Engineer: The target is the peptidase C51 domain of PcsB, a Streptococcus pneumoniae peptidoglycan hydrolase: SAAAPVRAKVRPTYSTNASSYPIGECTWGVKTLAPWAGDYWGNGAQWATSAAAAGFRTGSTPQVGAIACWNDGGYGHVAVVTAVESTTRIQVSESNYAGNRTIGNHRGWFNPTTTSEGFVTYIY

The starting antibody Fv is: VH: QVQLVQSGAEVKKPGSSVKVSCKASGYTSGGPIDSWVRQAPGQGLEYLGYIIAEYDFTNYNDKFKGRVTITADKSTSTAYMELSSLRSEDTAVYYCARFEFLAGGGESTVWGQGTMVTVSS VL: DVVMTQSPLSLPVTLGQPASISCRSSQSLETGYNPPYLYWFQQRPGQSPRRLIYKVSNRDSGVPDRFSGSGSGTDFTLKISRVEAEDVGVYYCMQTFTNSPTFGQGTKLEIK

Modelled complex:
Amino acid sequence: SAAAPVRAKVRPTYSTNASSYPIGECTWGVKTLAPWAGDYWGNGAQWATSAAAAGFRTGSTPQVGAIACWNDGGYGHVAVVTAVESTTRIQVSESNYAGNRTIGNHRGWFNPTTTSEGFVTYIY
Amino acid sequence: QVQLVQSGAEVKKPGSSVKVSCKASGYTSGGPIDSWVRQAPGQGLEYLGYIIAEYDFTNYNDKFKGRVTITADKSTSTAYMELSSLRSEDTAVYYCARFEFLAGGGESTVWGQGTMVTVSS
Amino acid sequence: DVVMTQSPLSLPVTLGQPASISCRSSQSLETGYNPPYLYWFQQRPGQSPRRLIYKVSNRDSGVPDRFSGSGSGTDFTLKISRVEAEDVGVYYCMQTFTNSPTFGQGTKLEIK
């Protein structure tokens, strides 16, 4: 039997325009760090779903440069992965973590799967 | 305390470009937002855009997109705003303003002294 | 863009009397978990603007307590409990609810 053809993935067009994210929020922090993120992906908890709908890959494995997206059933949180040792030990750069609105590495190494921010998904 | 010092007044012909500098002195934490705002004579404040030099990130007001370029030189702590294809209605005082979030939850904003740009034939 | 509309545009006030300036946004500035990103600036004659209030109601360092901010949703107010001569100038609201900040038109406060 013939092998199924390999599907070419259409890369979505990234925007660097003004976005809907308030200055100082986690979404703004990630848009600053990773400008390829869409301008209207909603609250942090919605980003994984919004990115998938826009044609981005999502998954459960962290990669440097990926966007970590936590869904806590509410507003959620997003951050950019800056280092990975394992699925349970990463570093990120982020804003609005625990009230700290500066962009930076606020946590050091931590387990992204056990935080109070909820279920984590990565956008690639 | 951060201070912002801008370059001097300029007189330009229509169709030319102007580049205004804004040098920061004093202590700064990582990731300040350096903004540009203008004020035409007798008019209000109009936001042009900003740069976060640490992340090489810029964002522009759509009204000026294509005509404004904001850059920074981190080694000299200087931001620049260049406006091209000047028209008489671009006559204004141009301000830089630095916005910073503070680690303790506060915020700070500091403005430069302003740079008058006059566009006349 | 979020349009910020101020009222009044001109505000003559007798020295020692209160003043109130309104700012309305074209869309809600509510975040649901942080105060709205609504700011007030003062520009005295011949000077650069300076920030008075951040996030609706927080006074900057060195701002007298006669200045207060309030509001929610789309409606925000700056109040001066007793106007002093040094308060002459133009007052602007500004939003950073989006990453494209916008100012109101300004309210010129004068002593009559």
């Amino acid at each position: 039997s013939a092998a199924a053809p390999v599907r070419a993935k259409v890369r979505p067009t990234y925007s660097t325009n003004a976005s809907s994210y308030p200055i100082g929020e986690c979404t703004w922090g990630v848009k600053t760090l990773a400008p390829w993120a869409g301008d209207y992906w909603g609250n942090g908890a919605q980003w994984a779903t919004s990115a998938a709908a826009a044609g981005f890959r999502t998954g459960s494995t962290p990669q440097v440069g990926a966007i970590a997206c936590w869904n806590d059933g509410g507003y959620g949180h997003v951050a950019v992965v800056t280092a990975v040792e394992s699925t349970t030990r990463i570093q990120v750069s982020e804003s609005n973590y625990a009230g700290n609105r500066t962009i930076g590495n606020h946590r050091g190494w931590f387990n992204p799967t056990t935080t109070s921010e909820g279920f984590v998904t990565y956008i690639y | 305390q951060v201070q912002l010092v801008q370059s001097g007044a300029e007189v330009k012909k229509p169709g030319s470009s102007v580049k205004v500098s804004c040098k920061a002195s004093g202590y700064t934490s990582g990731g300040p937002i350096d903004s540009w705002v203008r004020q035409a004579p007798g008019q209000g404040l109009e936001y042009l855009g900003y740069i976060i030099a640490e992340y090489d990130f810029t964002n522009y007001n759509d009204k000026f997109k294509g005509r404004v370029t904001i850059t920074a030189d981190k080694s000299t702590s200087t931001a620049y705003m260049e406006l091209s294809s000047l028209r008489s209605e671009d006559t204004a005082v141009y301000y830089c303003a630095r916005f910073e979030f503070l680690a303790g939850g506060g915020e700070s904003t500091v403005w430069g002294q302003g740079t008058m740009v006059t566009v006349s034939s | 863009d979020v349009v910020m509309t101020q009222s009044p545009l001109s505000l003559p006030v007798t020295l020692g009397q209160p003043a109130s300036i309104s700012c309305r946004s074209s869309q809600s500035l509510e975040t649901g978990y942080n105060p709205p990103y609504l700011y007030w600036f003062q520009q005295r004659p011949g000077q650069s603007p300076r920030r008075l209030i951040y996030k609706v109601s927080n006074r900057d360092s060195g701002v007298p307590d006669r200045f207060s901010g309030s509001g929610s949703g789309t409606d925000f107010t700056l109040k001066i409990s007793r106007v002093e001569a040094e308060d002459v100038g133009v007052y602007y609201c500004m939003q950073t609810f989006t990453n494209s900040p916008t100012f109101g038109q300004g309210t010129k406060l004068e002593i009559k």

How does it sit?

Analyst: The structures are modeled, so every effect on binding is a prediction too. Numbering is sequential along each chain; binder residues carry VH or VL, and unlabelled ones are the target's.

VH I33, VH Y50 and VH I52 gather around W28, while VH Y55 and VH F57 cover the helix near T32. VH F101 lies against I23, G24, W28 and R101. VL CDR3 follows the loop from A18 to I23, and VL CDR1 hydrogen-bonds to E25.

Engineer: What does VH F57H do?

Analyst: Predicted binding is about the same, so the start remains the current lead. Phenylalanine touches K31 and T32; histidine gives up K31 but hydrogen-bonds to the T32 backbone, perhaps an even trade.

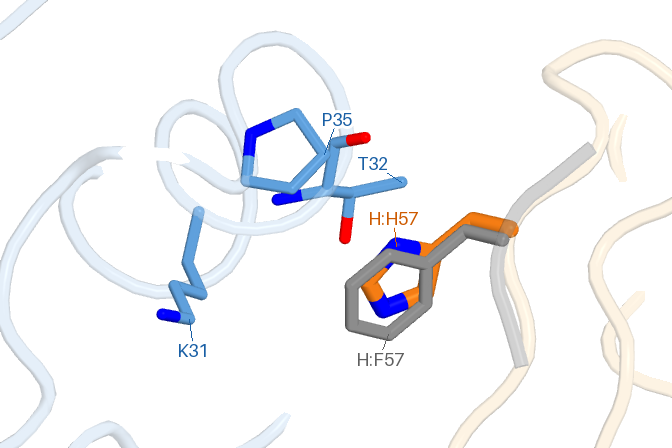
VH F57H is shown near K31 and T32, with the old side chain gray, the new orange and target residues blue. Throughout, dashed lines are the polar contacts of just the one model drawn; the text follows the consensus of the predictions, so the two can differ.

Engineer: And VH L102D/A103T with VL Y37L?

Analyst: That is probably a poorer predicted binder, and is set aside. VH T103 gains contact with N100, and VH position 102 stays peripheral. VL L37 keeps P22 but loses the tyrosine's R101 contact and E25 hydrogen bond, a plausible cost.

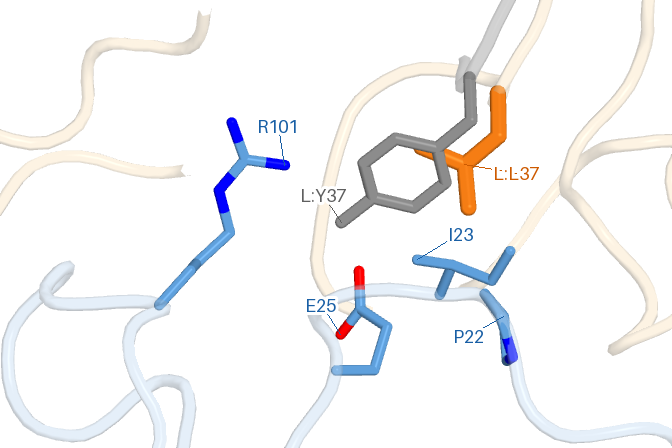
VL Y37L is shown with P22, E25 and R101.

Engineer: What about VH G31Q with VL T31S/G32S?

Analyst: This better predicted binder becomes the current lead. Where glycine had no stable contact, VH Q31 meets I103 and hydrogen-bonds to its backbone. VL S31 bonds to E25 and VL S32 rests against Y75, both replacing glancing contacts. No change can take the credit alone.

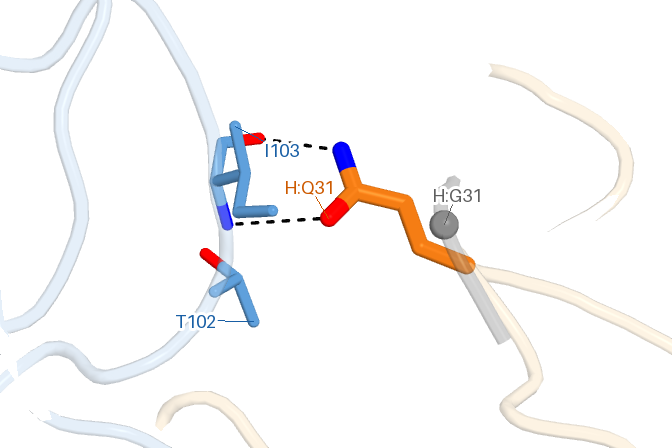
VH G31Q appears beside T102 and I103.

Engineer: How does VH F57H/G105D with VL N99S fare?

Analyst: It is a better predicted binder, and all three changes carry forward. VL S99 keeps the backbone bond to Y21 and adds hydrogen bonds to A18 and S19, suggesting that a smaller side chain fits this loop more closely. VH H57 drops K31, and VH D105 has no consistent partner here.

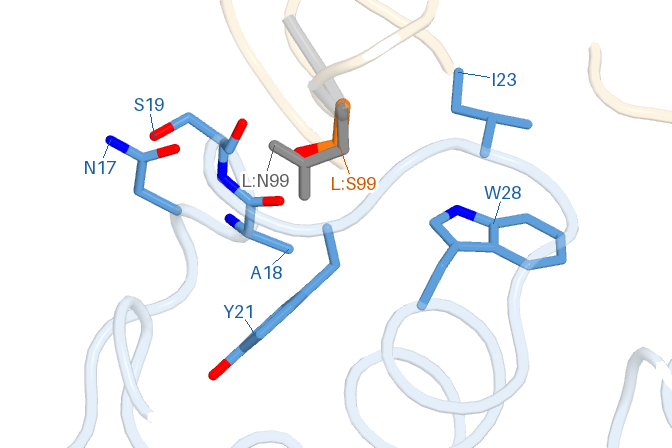
VL N99S is shown with A18, S19 and Y21.

Engineer: And VH Y55F alone?

Analyst: A slightly better predicted binder results, and takes over as the current lead. The ring still covers T32, L33 and I103 but loses a hydrogen bond to the I103 backbone. This largely nonpolar patch apparently has little use for the hydroxyl.

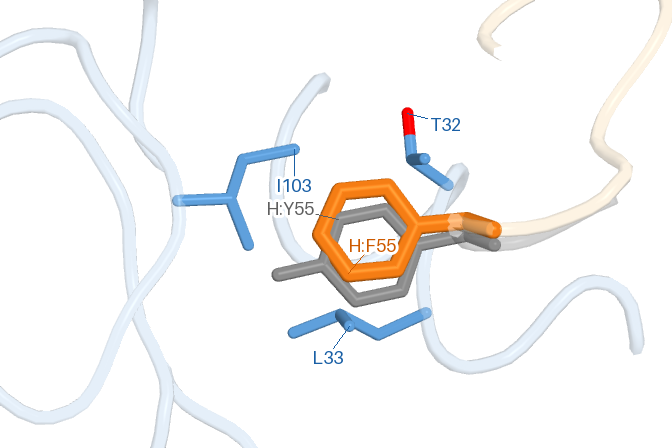
VH Y55F appears among T32, L33 and I103.

Engineer: What happens with VH D105G?

Analyst: The prediction hardly moves, and aspartate stays. In the current lead its backbone bonds to R101; glycine only grazes G99, while VL N34 picks up R101. The acidic side chain seems dispensable.

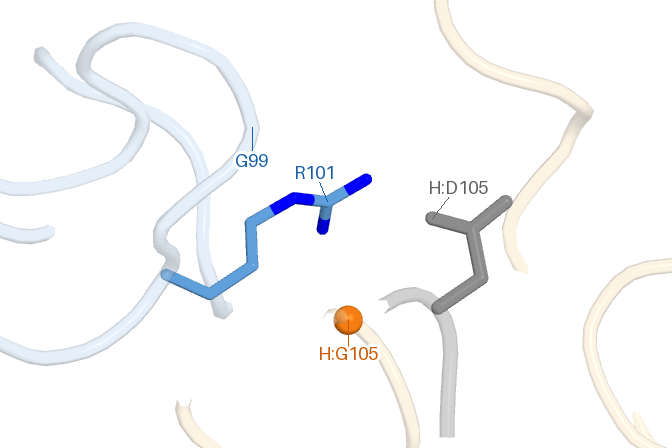
VH D105G is shown near G99 and R101.

Engineer: What about VH N59L with VL S32H/N34Y?

Analyst: It is a poorer predicted binder and is not kept. In the current lead, VL S32 and VL N34 both hydrogen-bond to E25. Histidine instead leans on Y75, and tyrosine touches E25 but bonds to N96. VH L59 trades a T16 backbone bond for contact with N17 and A18. The added bulk may not repay those lost bonds.

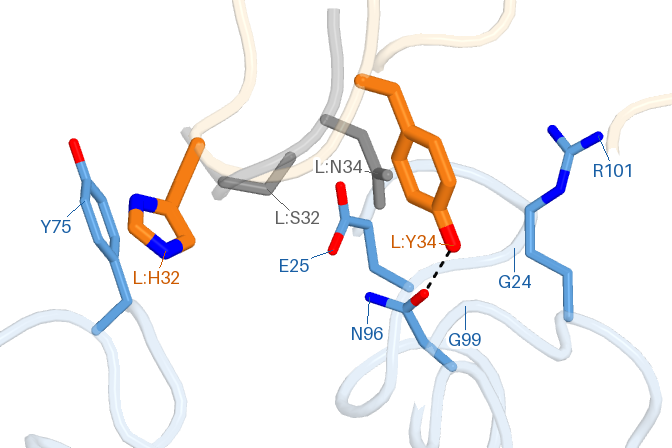
VL S32H/N34Y appears with E25, Y75 and N96.

Engineer: And VH H57L/G104H with VL K55E?

Analyst: This step gives a far poorer predicted binder, so the current lead holds. The local contacts don't explain it: VL E55 turns a like-charge pairing with R101 into a salt bridge, VH H104 bonds to G99 and R101, and VH L57 adds Y14. Losses elsewhere may matter, as VH F55 leaves T32 and L33, and VH F101 leaves G24.

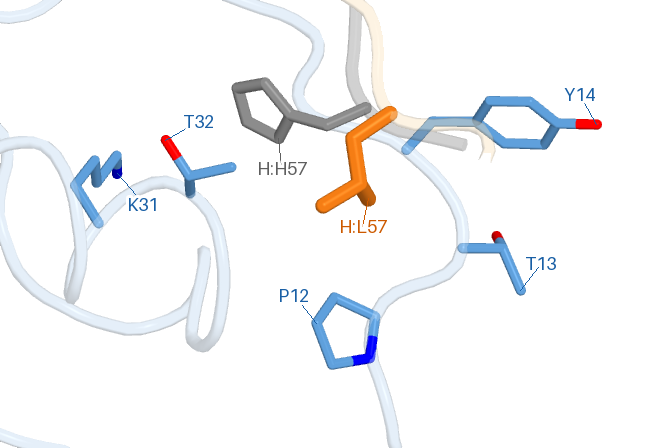
VH H57L is shown near Y14 and T32.

Engineer: How about VH Q31W with VL N34H/T98H?

Analyst: It is dropped as a far poorer predicted binder. The changes replace hydrogen-bond partners of I103 and E25, plus a threonine skimming S19 to I23. The antibody cannot be placed reliably, so its new contacts are unknown.

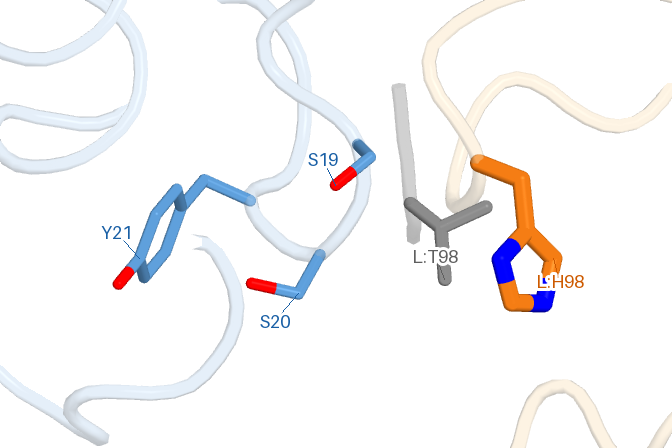
VL T98H appears beside S19, S20 and Y21.

Engineer: What does VH F101D do?

Analyst: By itself it makes a far poorer predicted binder, so phenylalanine stays. Aspartate holds none of the ring's contacts with I23, G24, W28 and R101, and several VL contacts also go. A small charged group apparently cannot replace that broad nonpolar surface, even near an arginine.

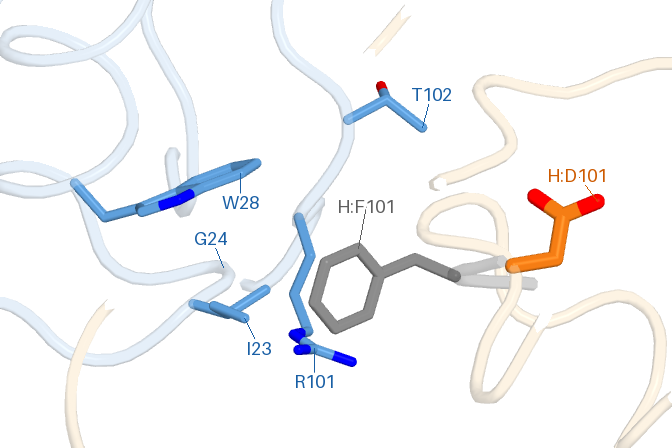
VH F101D is shown among I23, G24, W28 and R101.

Engineer: And VL S32L?

Analyst: It is a comparable predicted binder, and serine is retained. Leucine exchanges the E25 hydrogen bond for contact with Y75, so this one bond looks replaceable.

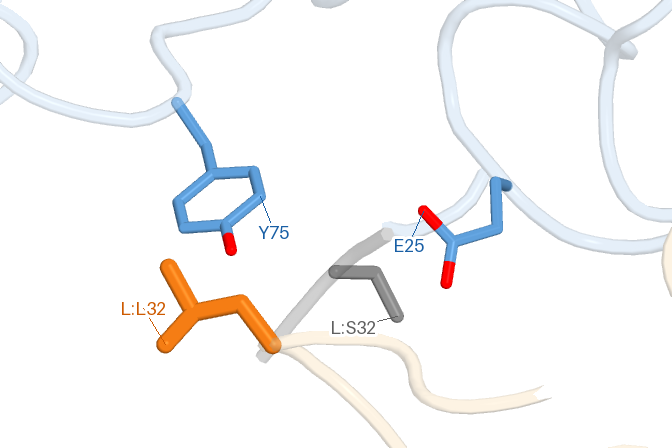
VL S32L appears with E25 and Y75.

Engineer: What about VH H57S/F101W/D105Q?

Analyst: That yields a slightly poorer predicted binder, leaving the current lead in place. Tryptophan keeps I23, G24 and R101 but swaps W28 for T102. Serine only brushes T32, and glutamine loses the backbone bond to R101. The small penalty suggests that VH position 101 tolerates another aromatic ring.

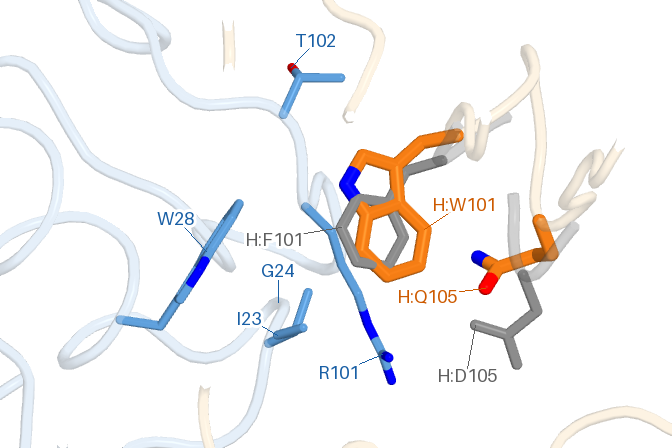
VH F101W/D105Q is shown with I23, W28, R101 and T102.

Engineer: How does VH Q31G with VL Y37L/T96I fare?

Analyst: A far poorer predicted binder comes out, and is discarded. Glycine gives up I103, and leucine lacks the tyrosine's hydrogen bonds to E25 and R101. VL I96 preserves the contacts with I23, making the other two changes likelier causes.

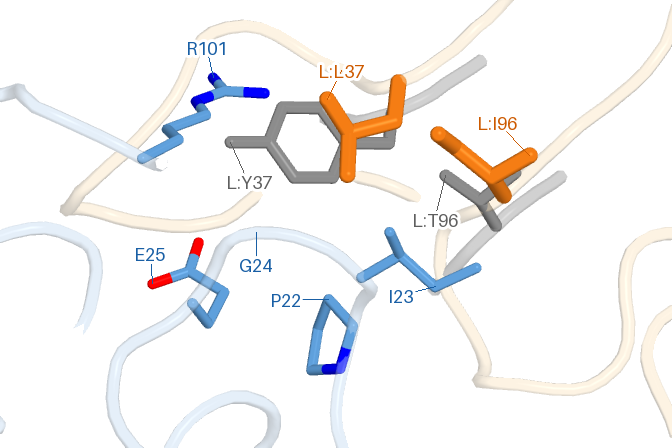
VL Y37L/T96I appears near I23, E25 and R101.

Engineer: And VH F55Y with VL S31T/G32 in place of the two serines, that is, VL S31T/S32G?

Analyst: These starting residues make a poorer predicted binder and are not restored. VH Y55 covers the same patch, and VL position 31 makes only light contact either way. VL G32 loses the E25 bond without the firm Y75 contact that leucine offers, which may add to the tyrosine's small cost.

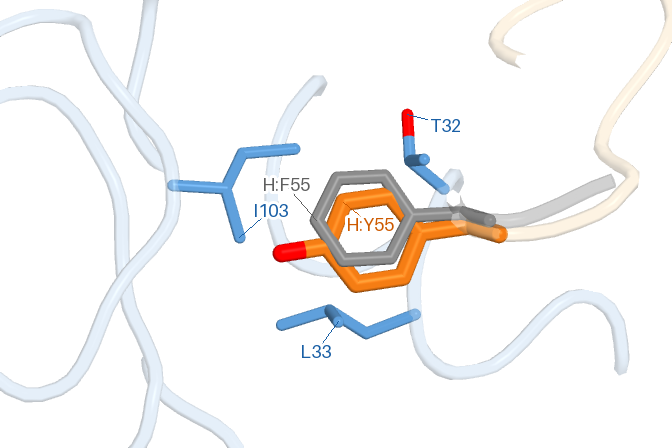
VH F55Y is shown with T32, L33 and I103.

Engineer: What happens with VH F101E/D105Q and VL T96I?

Analyst: It is a far poorer predicted binder, and the current lead stands. Glutamate merely grazes R101, glutamine loses the bond to it, and VL I96 loses its backbone bond to I23. The antibody shifts, consistent with an acid again failing to replace the ring.

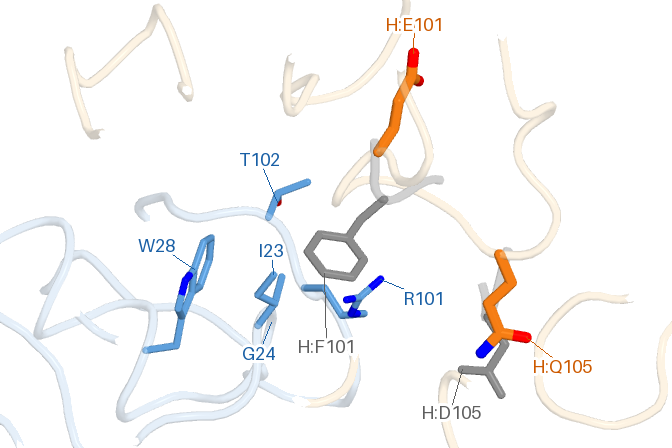
VH F101E/D105Q appears among I23, W28 and R101.

Engineer: And VL T98I?

Analyst: Threonine stays, because this is a slightly poorer predicted binder. Both residues only skim the loop around S20, but neighboring VL S99 loses a backbone bond to S19, so the cost may be indirect.

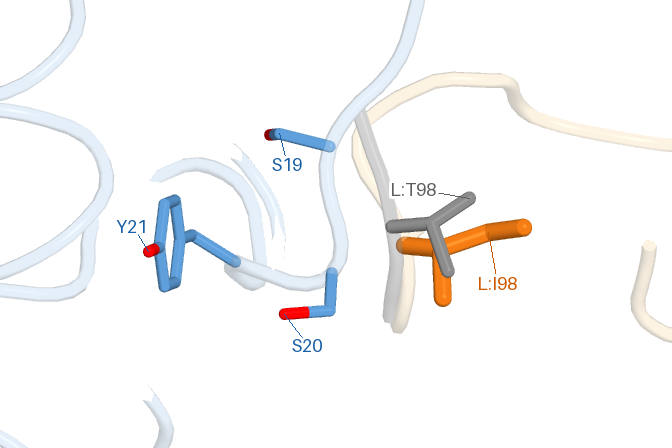
VL T98I is shown beside S19, S20 and Y21.

Engineer: What about VH Q31L/H57L/E107L?

Analyst: The result is a far poorer predicted binder, also set aside. Leucine side chains cannot supply glutamine's hydrogen bond to I103 or glutamate's salt bridge with R101, and the histidine against T32 is gone too. Without a dependable modeled placement, the cause stays uncertain.

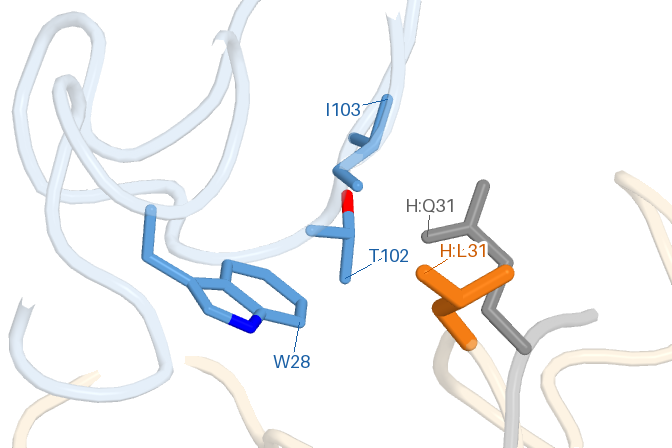
VH Q31L appears near W28, T102 and I103.

Engineer: Which design comes out best overall?

Analyst: The one carrying VH G31Q/Y55F/F57H/G105D and VL T31S/G32S/N99S, a far better predicted binder than the start, with a confidently modeled interface: VH: QVQLVQSGAEVKKPGSSVKVSCKASGYTSGQPIDSWVRQAPGQGLEYLGYIIAEFDHTNYNDKFKGRVTITADKSTSTAYMELSSLRSEDTAVYYCARFEFLAGDGESTVWGQGTMVTVSS VL: DVVMTQSPLSLPVTLGQPASISCRSSQSLESSYNPPYLYWFQQRPGQSPRRLIYKVSNRDSGVPDRFSGSGSGTDFTLKISRVEAEDVGVYYCMQTFTSSPTFGQGTKLEIK

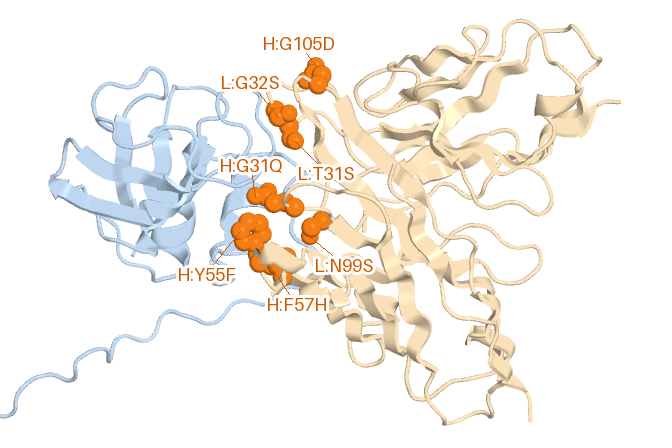
The whole complex shows the target pale blue, the binder pale orange and side chains differing from the start as orange spheres.

Engineer: What does this target want from a binder?

Analyst: The predictions favor an aromatic ring at VH 101 against I23, G24 and W28, and phenylalanine at VH 55 over T32, L33 and I103. Around these, they favor polar partners: VH Q31 for the I103 backbone, VL N34 and VL Y37 for E25, VH E107 for R101, and a small serine at VL 99 along the S19 loop. Those polar preferences rest on combined changes, so they are less certain.

There is some latitude at VH 57, VH 105 and VL 32. The predictions disfavor acids at VH 101 and combinations that strip several hydrogen bonds, and a new salt bridge is no guarantee of improvement when contact with the helix slips.